# A nanobody against the Obg domain of Halorhodospira halophila GTPase Obg

Target sequence: MRFVDEVTFVVRAGDGGDGCVHFRREKYVPRGGPDGGDGGRGGSVYLEGDEGLNTLVDYRHDRFFSAESGEAGGGRQCTGRSGVDRILPVPVGTLVMDEGTGEVIGDVTRDGERLLVAAGGRGGLGNLHFKSSTNRAPRQSTEGTAGESRELRLELQLL

Starting nanobody, numbered sequentially along the chain: QVKLQESGGGLVQPGGSLRLSCASSVPISSFQLMGWYRQAPGKQRELVAGIVGDDLTFYADSVKGRFTISRDDAKNTVFLQMNSLTTEDTAVYYCNAQIYRRGQAYEYWGQGTQVTVSS

The two are predicted to dock like this:
Amino acid sequence: MRFVDEVTFVVRAGDGGDGCVHFRREKYVPRGGPDGGDGGRGGSVYLEGDEGLNTLVDYRHDRFFSAESGEAGGGRQCTGRSGVDRILPVPVGTLVMDEGTGEVIGDVTRDGERLLVAAGGRGGLGNLHFKSSTNRAPRQSTEGTAGESRELRLELQLL
Amino acid sequence: QVKLQESGGGLVQPGGSLRLSCASSVPISSFQLMGWYRQAPGKQRELVAGIVGDDLTFYADSVKGRFTISRDDAKNTVFLQMNSLTTEDTAVYYCNAQIYRRGQAYEYWGQGTQVTVSS
């Protein structure tokens, strides 16, 4: 097993899913009221301390890791499924920095500790959210927001 | 069905430039990551450059300062501008796109385009 104590890689959290524009099908009505559901949230990326690890070698070759995007909303008020988070195991004692800004994001100091490194995007709003007394059949929705992206620098503290 | 098609490869002299293109059959905004890899004869495929979102790029150390990755969403195309080429850059260059879904990374690859740097 090769020892590696410093790596860089990029993480991308999932995007939120878009909100849906949808209308109920009702007999003798060309367009029923709004029933478009919201998009799901995007999954976030975390690093997780693992006391069974003592090297960053698993990250030497792979330079990209992402979490799942949320799904779009559907008709019948169906909320899109939220994206699954991505959990990346690292040794306890790993210092985490944003390579682009130079800021320290955090220090993973305990087994099982999770450090958020990229937040998932928010789901968009379906057209049901825009119903009002003056807009009874809205045709508007919002898009999901983008998940965060970061280039990370990880340093394992060996003492 | 996702299809990636590279173009722009060819024969070039040392010190020259080439611009590779990777056209996608689907909007490139649907991918979380796009990048370029290369494989020289007898060597492992290696990362050259990646782009995440509109403006987060990263490069292999061997190409930093010489290569630039970019994207044009209107054309569904990712580009690799390669300057100051050397014979060490001779390889088949592959476009790659990735999306993470249901606990799995899905990768899509182009068929490759040959770049040959020779006097």
């Amino acid at each position: 097993m090769r020892f590696v104590d410093e790596v860089t890689f990029v993480v991308r959290a999932g995007d939120g899913g878009d909100g849906c524009v949808h209308f109920r099908r009702e007999k003798y009505v060309p367009r029923g009221g709004p029933d478009g559901g919201d998009g799901g949230r995007g999954g976030s990326v975390y690093l997780e301390g693992d006391e069974g690890l003592n090297t960053l070698v698993d990250y030497r070759h792979d330079r990209f890791f992402s979490a799942e995007s949320g799904e779009a909303g559907g008709g019948r008020q169906c909320t899109g499924r939220s994206g699954v988070d991505r959990i990346l195991p690292v040794p306890v004692g790993t210092l985490v920095m944003d390579e682009g800004t130079g800021e320290v994001i955090g220090d993973v100091t305990r087994d099982g500790e999770r450090l958020l490194v990229a937040a998932g995007g928010r789901g968009g709003l379906g057209n049901l959210h825009f119903k009002s007394s003056t807009n009874r059949a809205p045709r508007q929705s919002t898009e999901g927001t983008a998940g965060e992206s970061r280039e990370l620098r990880l340093e394992l503290q060996l003492l | 069905q996702v299809k990636l098609q590279e173009s722009g490869g060819g024969l070039v002299q040392p010190g020259g430039s080439l611009r590779l293109s990777c056209a996608s059959s689907v909007p490139i905004s649907s991918f979380q990551l796009m990048g370029w890899y290369r494989q020289a004869p007898g060597k492992q495929r290696e990362l050259v450059a990646g782009i995440v979102g509109d403006d987060l790029t990263f490069y292999a150390d061997s190409v930093k300062g010489r290569f630039t990755i970019s994207r044009d969403d209107a054309k569904n195309t990712v580009f690799l501008q390669m300057n100051s080429l050397t014979t060490e850059d001779t390889a088949v260059y592959y476009c790659n796109a990735q999306i993470y879904r249901r606990g799995q990374a899905y990768e899509y690859w182009g068929q490759g385009t040959q770049v040959t740097v020779s006097s």

All structures and outcomes here are computed predictions, and none has been checked by experiment.

## The three binding loops

Trial 1 changed the binder's Gly53 to Asp, in CDR2, and the variant was predicted to bind more weakly. The glycine had only grazed target Arg12. Although aspartate might have paired with that arginine, no reliable binding pose emerged, and the starting design remained the parent.

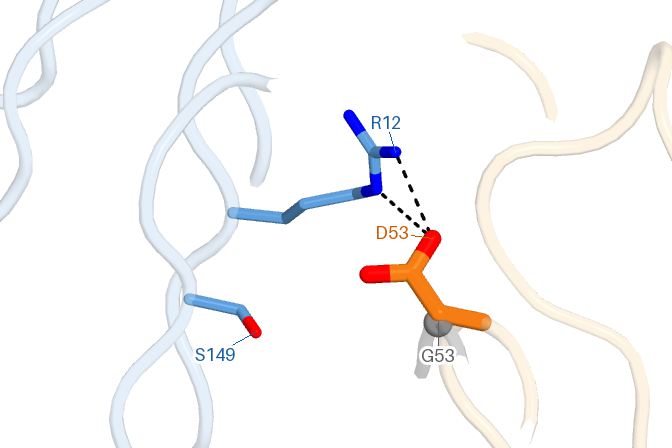
Gly53 to Asp near target Arg12 and Ser149, with the old side chain in gray, the new one in orange and target residues in blue. In every panel, a dashed line is a polar contact in that particular model; the description keeps to bonds found in a majority of the models.

Trial 2, Leu33 to Asp in CDR1, was far inferior by the score. The leucine had rested against target Phe64, and without it the complex could not be modelled with confidence. A carboxylate is probably a poor partner for that nonpolar ring.

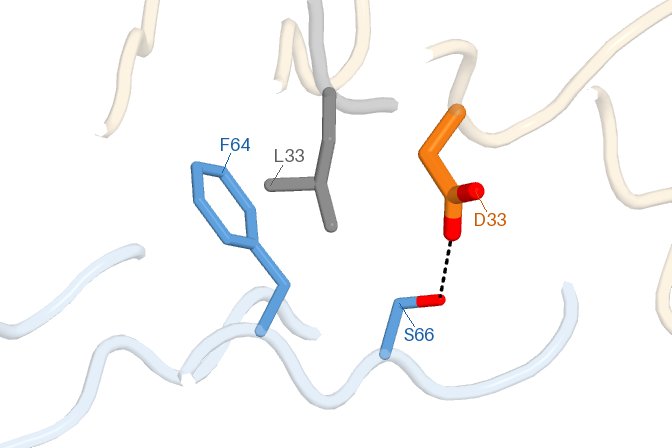
Leu33 to Asp, with target Phe64 and Ser66.

Trial 3 changed Gly103 to Asn in CDR3, was predicted to bind more tightly, and became the parent. Neither residue held a steady contact with the target. Elsewhere, binder Gln32 stopped packing against target Ser66, and binder Phe58 against target Phe64, so the contacts did not explain the gain.

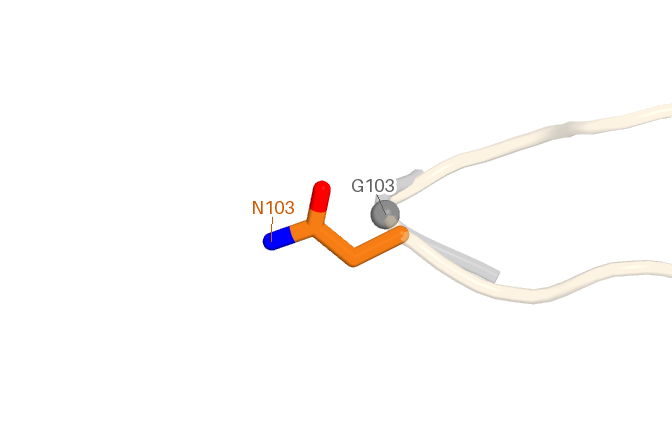
Gly103 to Asn, with no target residue near enough to be drawn.

In trial 4, Leu56 to Ile in CDR2 was predicted to bind much more weakly. The leucine had lain against target Val10, Ser149 and Arg150, whereas the isoleucine variant had no dependable pose. The two are equally large and similarly hydrophobic, which suggests that branching next to the backbone fitted poorly here.

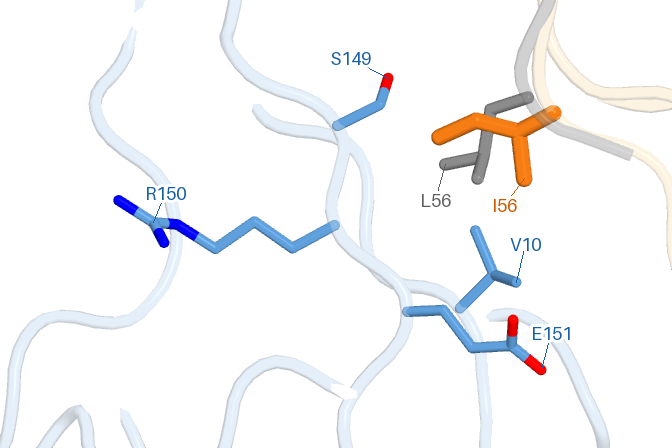
Leu56 to Ile, with target Val10, Ser149, Arg150 and Glu151.

## Around the target's Phe64

Trial 5, Leu33 to Ser, was greatly inferior by the score. Serine still touched target Phe64, binder Gln98 now reached that ring too, and binder Gln32 regained its packing against target Ser66. A small polar side chain presumably covered too little of the ring, despite those added contacts.

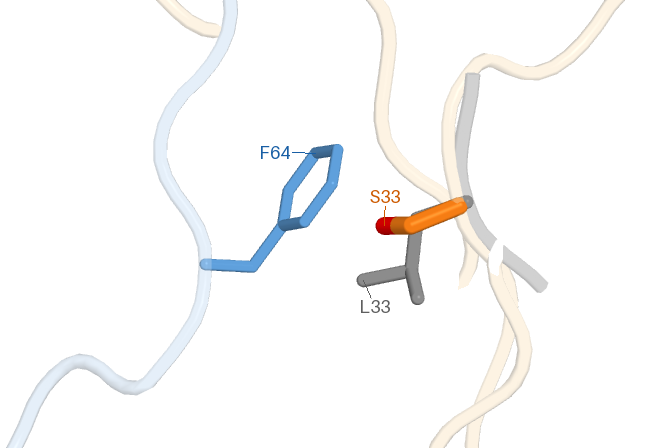
Leu33 to Ser, with target Phe64.

Trial 6 combined Phe31 to Tyr in CDR1 with Val52 to Glu and Leu56 to Tyr in CDR2, and was predicted to bind far more weakly. Phe31 had only brushed target Arg12, but Val52 had pressed against the target's Arg12 and Phe64, and Leu56 against its Val10, Ser149 and Arg150. No trustworthy pose remained. Added charge or bulk may have disturbed this patch, though no single mutation could be blamed.

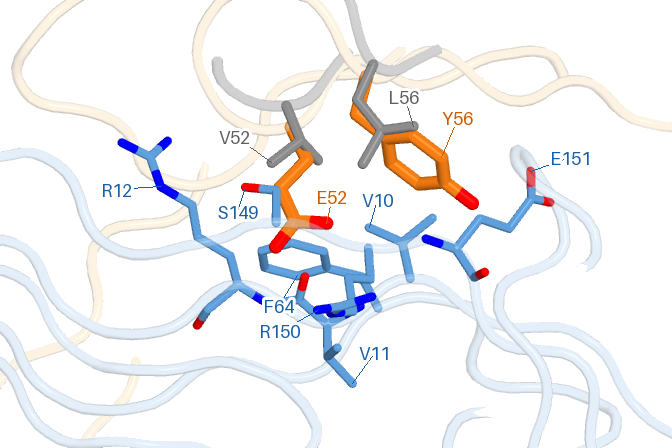
Leu56 to Tyr and Val52 to Glu, laid onto the parent's pose, with target Val10, Val11, Arg12, Phe64, Ser149, Arg150 and Glu151.

Trial 7 changed Leu33 to Met and was predicted to bind much more tightly, making it the new parent. Methionine kept the contact with target Phe64, and binder Gln98 joined it there. The serine variant had also gained that Gln98 contact, so the likelier explanation was methionine itself, whose flexible, sulfur-bearing chain can mold to an aromatic ring.

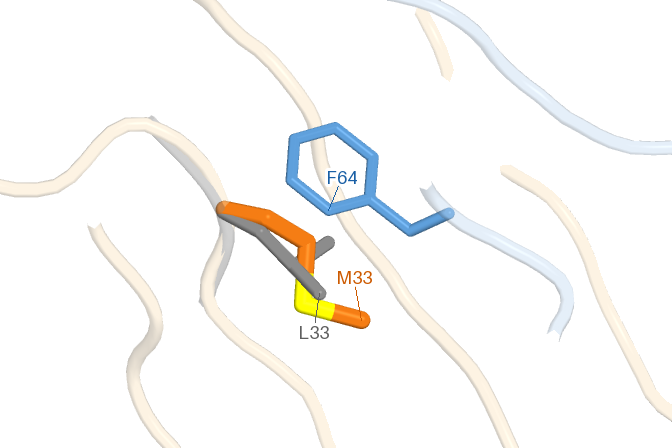
Leu33 to Met, with target Phe64.

Trial 8 introduced Val52 to Gln, Gly53 to Glu and, in CDR3, Gln98 to Leu, and was far inferior by the score. In the parent, Val52 had touched target Val10, Arg12 and Phe64, Gly53 had skimmed Arg12, and Gln98 had met Phe64. The variant could not be placed reliably. The longer, polar CDR2 side chains may have interfered, but their effects were inseparable from that of Leu98.

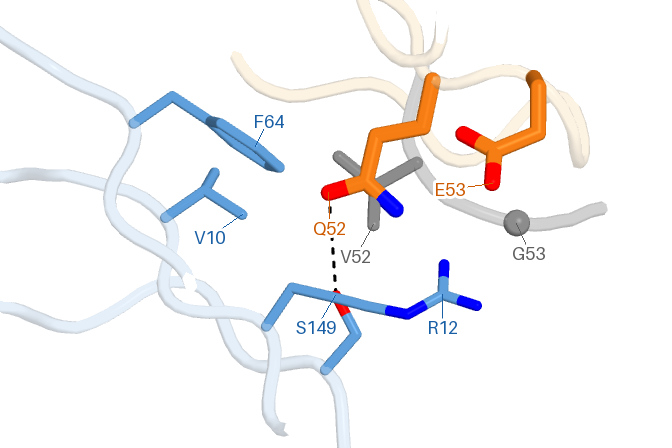
Val52 to Gln and Gly53 to Glu, with target Val10, Arg12, Phe64 and Ser149.

With Gln32 to Asp in CDR1, trial 9 was predicted to bind more weakly. Both residues hydrogen-bonded to target Ser66, bonded to target Arg12 through their own backbone, and touched target Phe64. Aspartate added packing against Ser66, but lost glutamine's packing against Arg12 and its hydrogen bond to the backbone of target Ala67. Binder Val52 also parted from target Val10. Glutamine's reach and its amide donor probably both mattered.

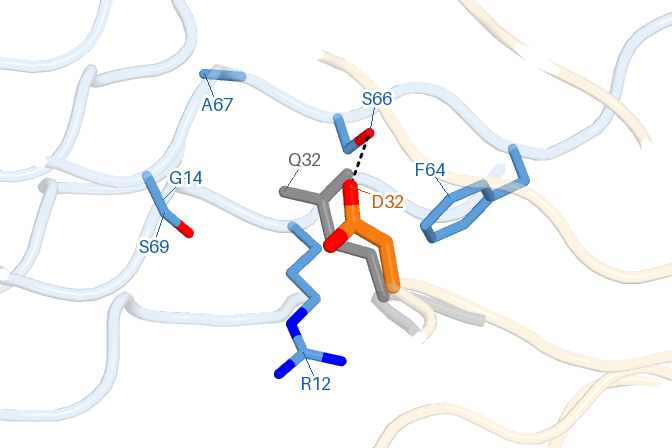
Gln32 to Asp, with target Arg12, Gly14, Phe64, Ser66, Ala67 and Ser69.

Trial 10, Met33 to Phe, was inferior by the score. The new ring still contacted target Phe64, so the contacts alone did not account for the loss. A rigid aromatic group may have fitted less closely than methionine.

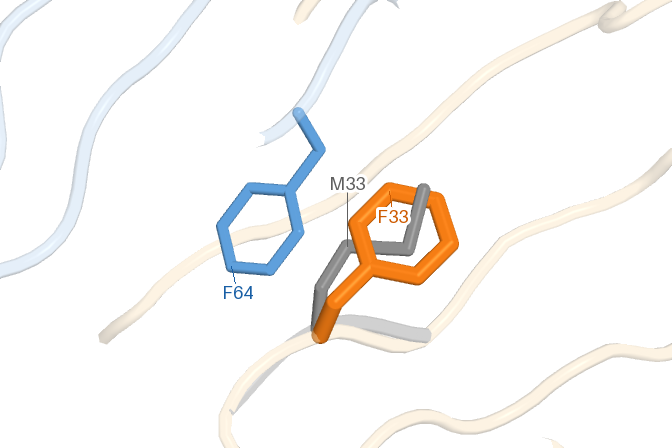
Met33 to Phe, with target Phe64.

Trial 11 made Met33 to Ile, Leu56 to Gly and, in CDR2, Tyr59 to Arg, and the variant was predicted to bind far more weakly. It had no credible pose. The mutations replaced the methionine on target Phe64, removed the side chain covering target Val10, Ser149 and Arg150, and put a positive charge where tyrosine had grazed target Arg63. Any of these could have contributed.

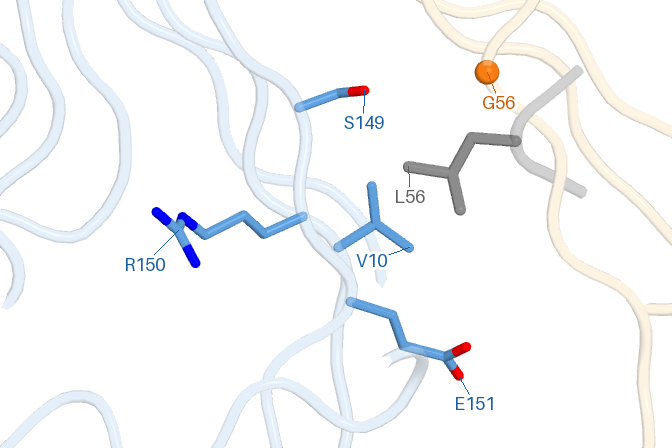
Leu56 to Gly, with target Val10, Ser149, Arg150 and Glu151.

## Beside the target's Arg12

Trial 12 joined Phe31 to Ile and Val52 to Ile with Tyr100 to Arg in CDR3, and was much inferior by the score. Phe31 had been marginal, Val52 had nestled among target Val10, Arg12 and Phe64, and Tyr100 had lain along target Ser66, Ala67, Glu68 and Arg86. With no convincing pose and separate patches altered together, the cause stayed unclear.

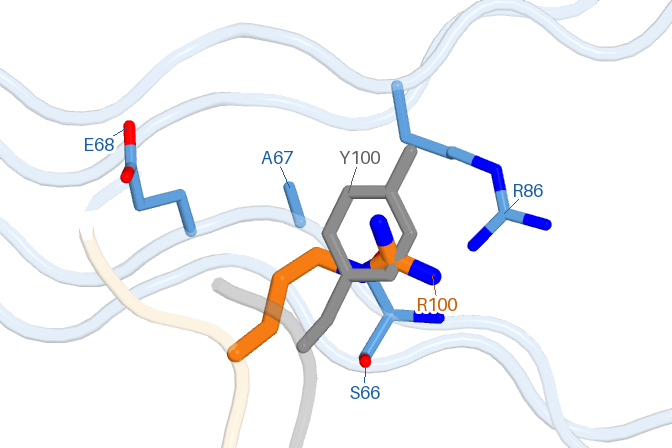
Tyr100 to Arg, with target Ser66, Ala67, Glu68 and Arg86.

In trial 13, Phe31 to Gly, Gly53 to Glu and Tyr59 to Asn gave a variant predicted to bind much more weakly. The original residues had made only glancing contact, Phe31 and Gly53 with target Arg12 and Tyr59 with target Arg63, yet the pose became uncertain. They may have helped shape the loops, and an acid at 53 had already fared poorly alone.

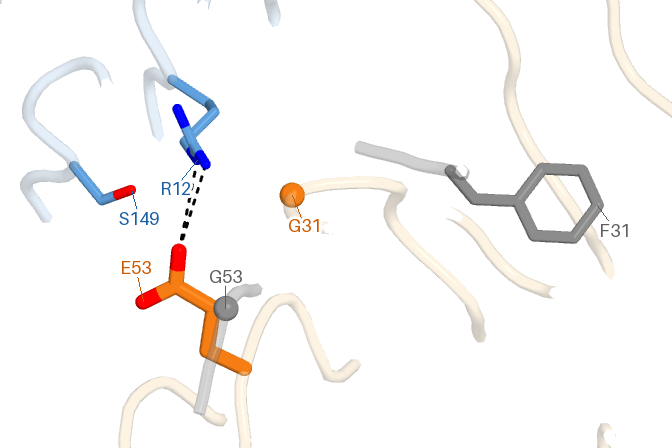
Gly53 to Glu and Phe31 to Gly, with target Arg12 and Ser149.

Trial 14, Gly53 to Ala, was about level with the parent by the score and was not kept. Alanine made no lasting target contact. Binder Val52 gained a backbone hydrogen bond to target Arg12 but left target Val10, while binder Arg102 formed a salt bridge with target Glu71. Position 53 apparently had room for a methyl group.

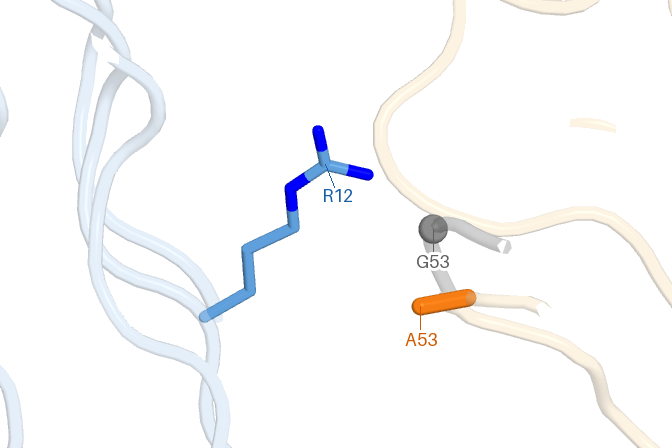
Gly53 to Ala, with target Arg12.

Trial 15 changed Phe31 to Trp, and predicted binding was essentially unchanged, so the parent stood. Like phenylalanine, tryptophan only brushed target Arg12, suggesting that the larger ring found little more to cover.

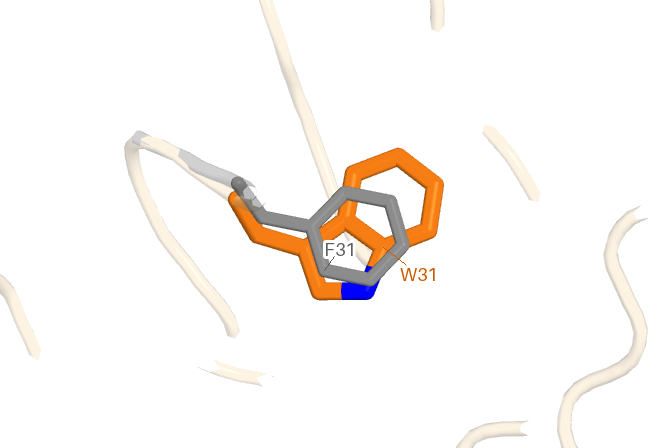
Phe31 to Trp, with no target residue close enough to be drawn.

Trial 16, Val52 to Asp, was predicted to bind far more weakly. Aspartate formed a salt bridge with target Arg12 and a hydrogen bond to target Ser149. Binder Asp54 also paired with Arg12, and binder Phe58 reached target Phe64. However, valine's packing against the target's Val10, Arg12 and Phe64 was gone, as were binder Gln32's packing and backbone hydrogen bond with Arg12. The new charge pairs probably could not repay those losses and the cost of stripping water from a carboxylate.

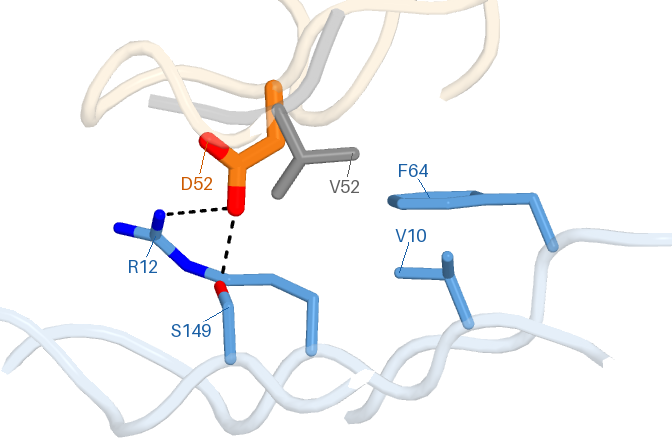
Val52 to Asp, with target Val10, Arg12, Phe64 and Ser149.

## CDR3 and the target's Ser66 to Glu71 stretch

Trial 17 made Tyr100 to Arg, Asn103 to Gly and Glu107 to Lys, all in CDR3, and became the parent because it was superior by the score. Arg100 kept tyrosine's packing against target Ala67, Glu68 and Arg86, and hydrogen-bonded to the backbone of target Ser66, though it sat near Arg86's like charge. The restored Gly103 took over from binder Arg102 in making a backbone hydrogen bond to target Glu68, while Arg102 gained packing and a salt bridge with target Glu71. Position 107 had no steady contact before or after.

A more positive loop plausibly suited these glutamates, but no mutation could be credited alone. The result also showed that Arg100, present in trial 12, could be tolerated.

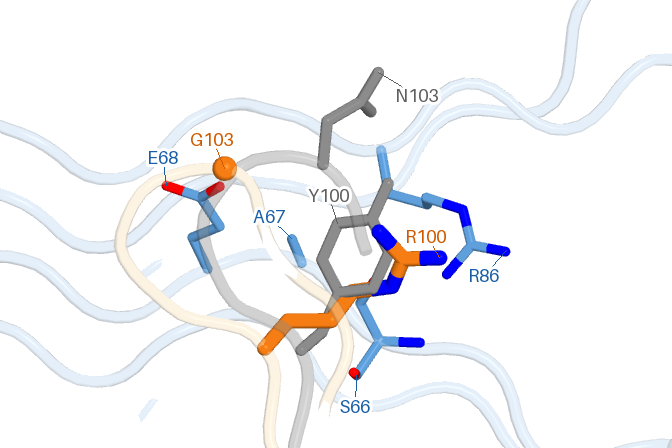
Tyr100 to Arg and Asn103 to Gly, with target Ser66, Ala67, Glu68 and Arg86.

Trial 18 combined Val52 to Pro, Phe58 to Leu in CDR2 and Arg100 to Tyr, and was predicted to bind more weakly. Pro52 still touched target Val10 and Phe64, but met target Arg12 through a backbone hydrogen bond instead of packing. Leu58 kept target Val10 and lost target Arg63. Tyr100 touched the same residues as arginine, without the hydrogen bond to Ser66's backbone.

Binder Arg101 lost a salt bridge with target Glu71, binder Arg102 lost its packing there, and the backbone bond to target Glu68 passed from Gly103 back to Arg102. New contacts, binder Lys107's salt bridge with target Asp62 and binder Gln32's packing against target Ser66, apparently did not compensate. The mutations' separate effects remained unresolved.

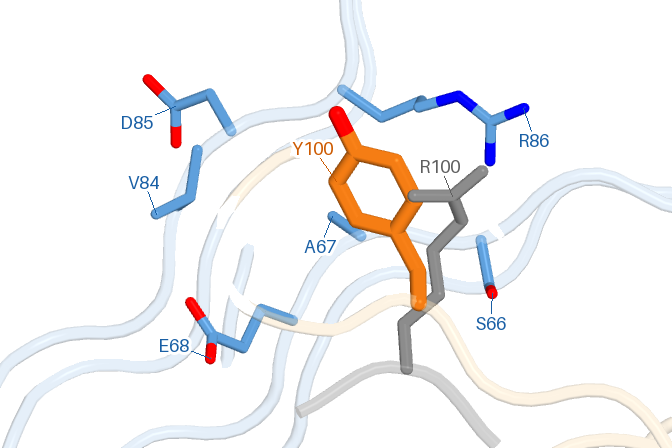
Arg100 to Tyr, with target Ser66, Ala67, Glu68, Val84, Asp85 and Arg86.

## The whole interface

The best design came from trial 17 and carried Leu33 to Met, Tyr100 to Arg and Glu107 to Lys. It had a confidently modelled interface and was predicted to bind far more tightly than the starting nanobody.

Final sequence: QVKLQESGGGLVQPGGSLRLSCASSVPISSFQMMGWYRQAPGKQRELVAGIVGDDLTFYADSVKGRFTISRDDAKNTVFLQMNSLTTEDTAVYYCNAQIRRRGQAYKYWGQGTQVTVSS

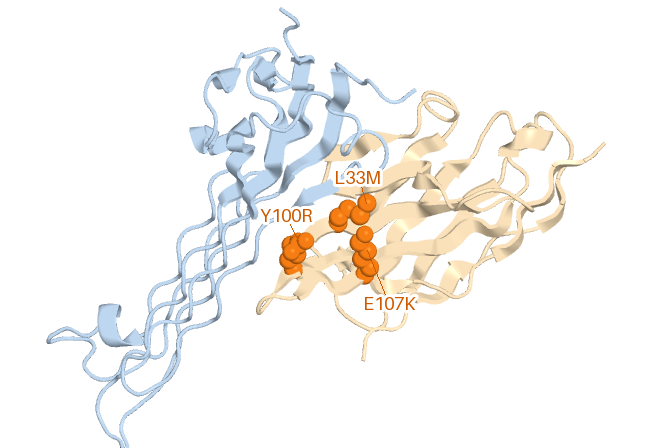
The final complex, with the target in pale blue, the binder in pale orange and side chains that differ from the start as orange spheres.

The predictions favored close nonpolar packing over the target's Val10 and Phe64. That meant flexible methionine at binder position 33, compact valine at 52 and leucine at 56, with binder Leu47 and Phe58 against target Arg63 and binder Gln98 beside Phe64. At 32 they favored glutamine, long enough to link target Arg12, Ser66 and Ala67. In CDR3 they favored, as a combination, arginines at 100 to 102, glycine at 103 and lysine at 107, with the loop engaging target Glu68 and Glu71.

They disfavored aspartate at binder positions 32, 33, 52 and 53, even where it formed a salt bridge with target Arg12, along with serine or phenylalanine at 33 and isoleucine at 56. Tryptophan at 31 and alanine at 53 were tolerated but offered no predicted gain.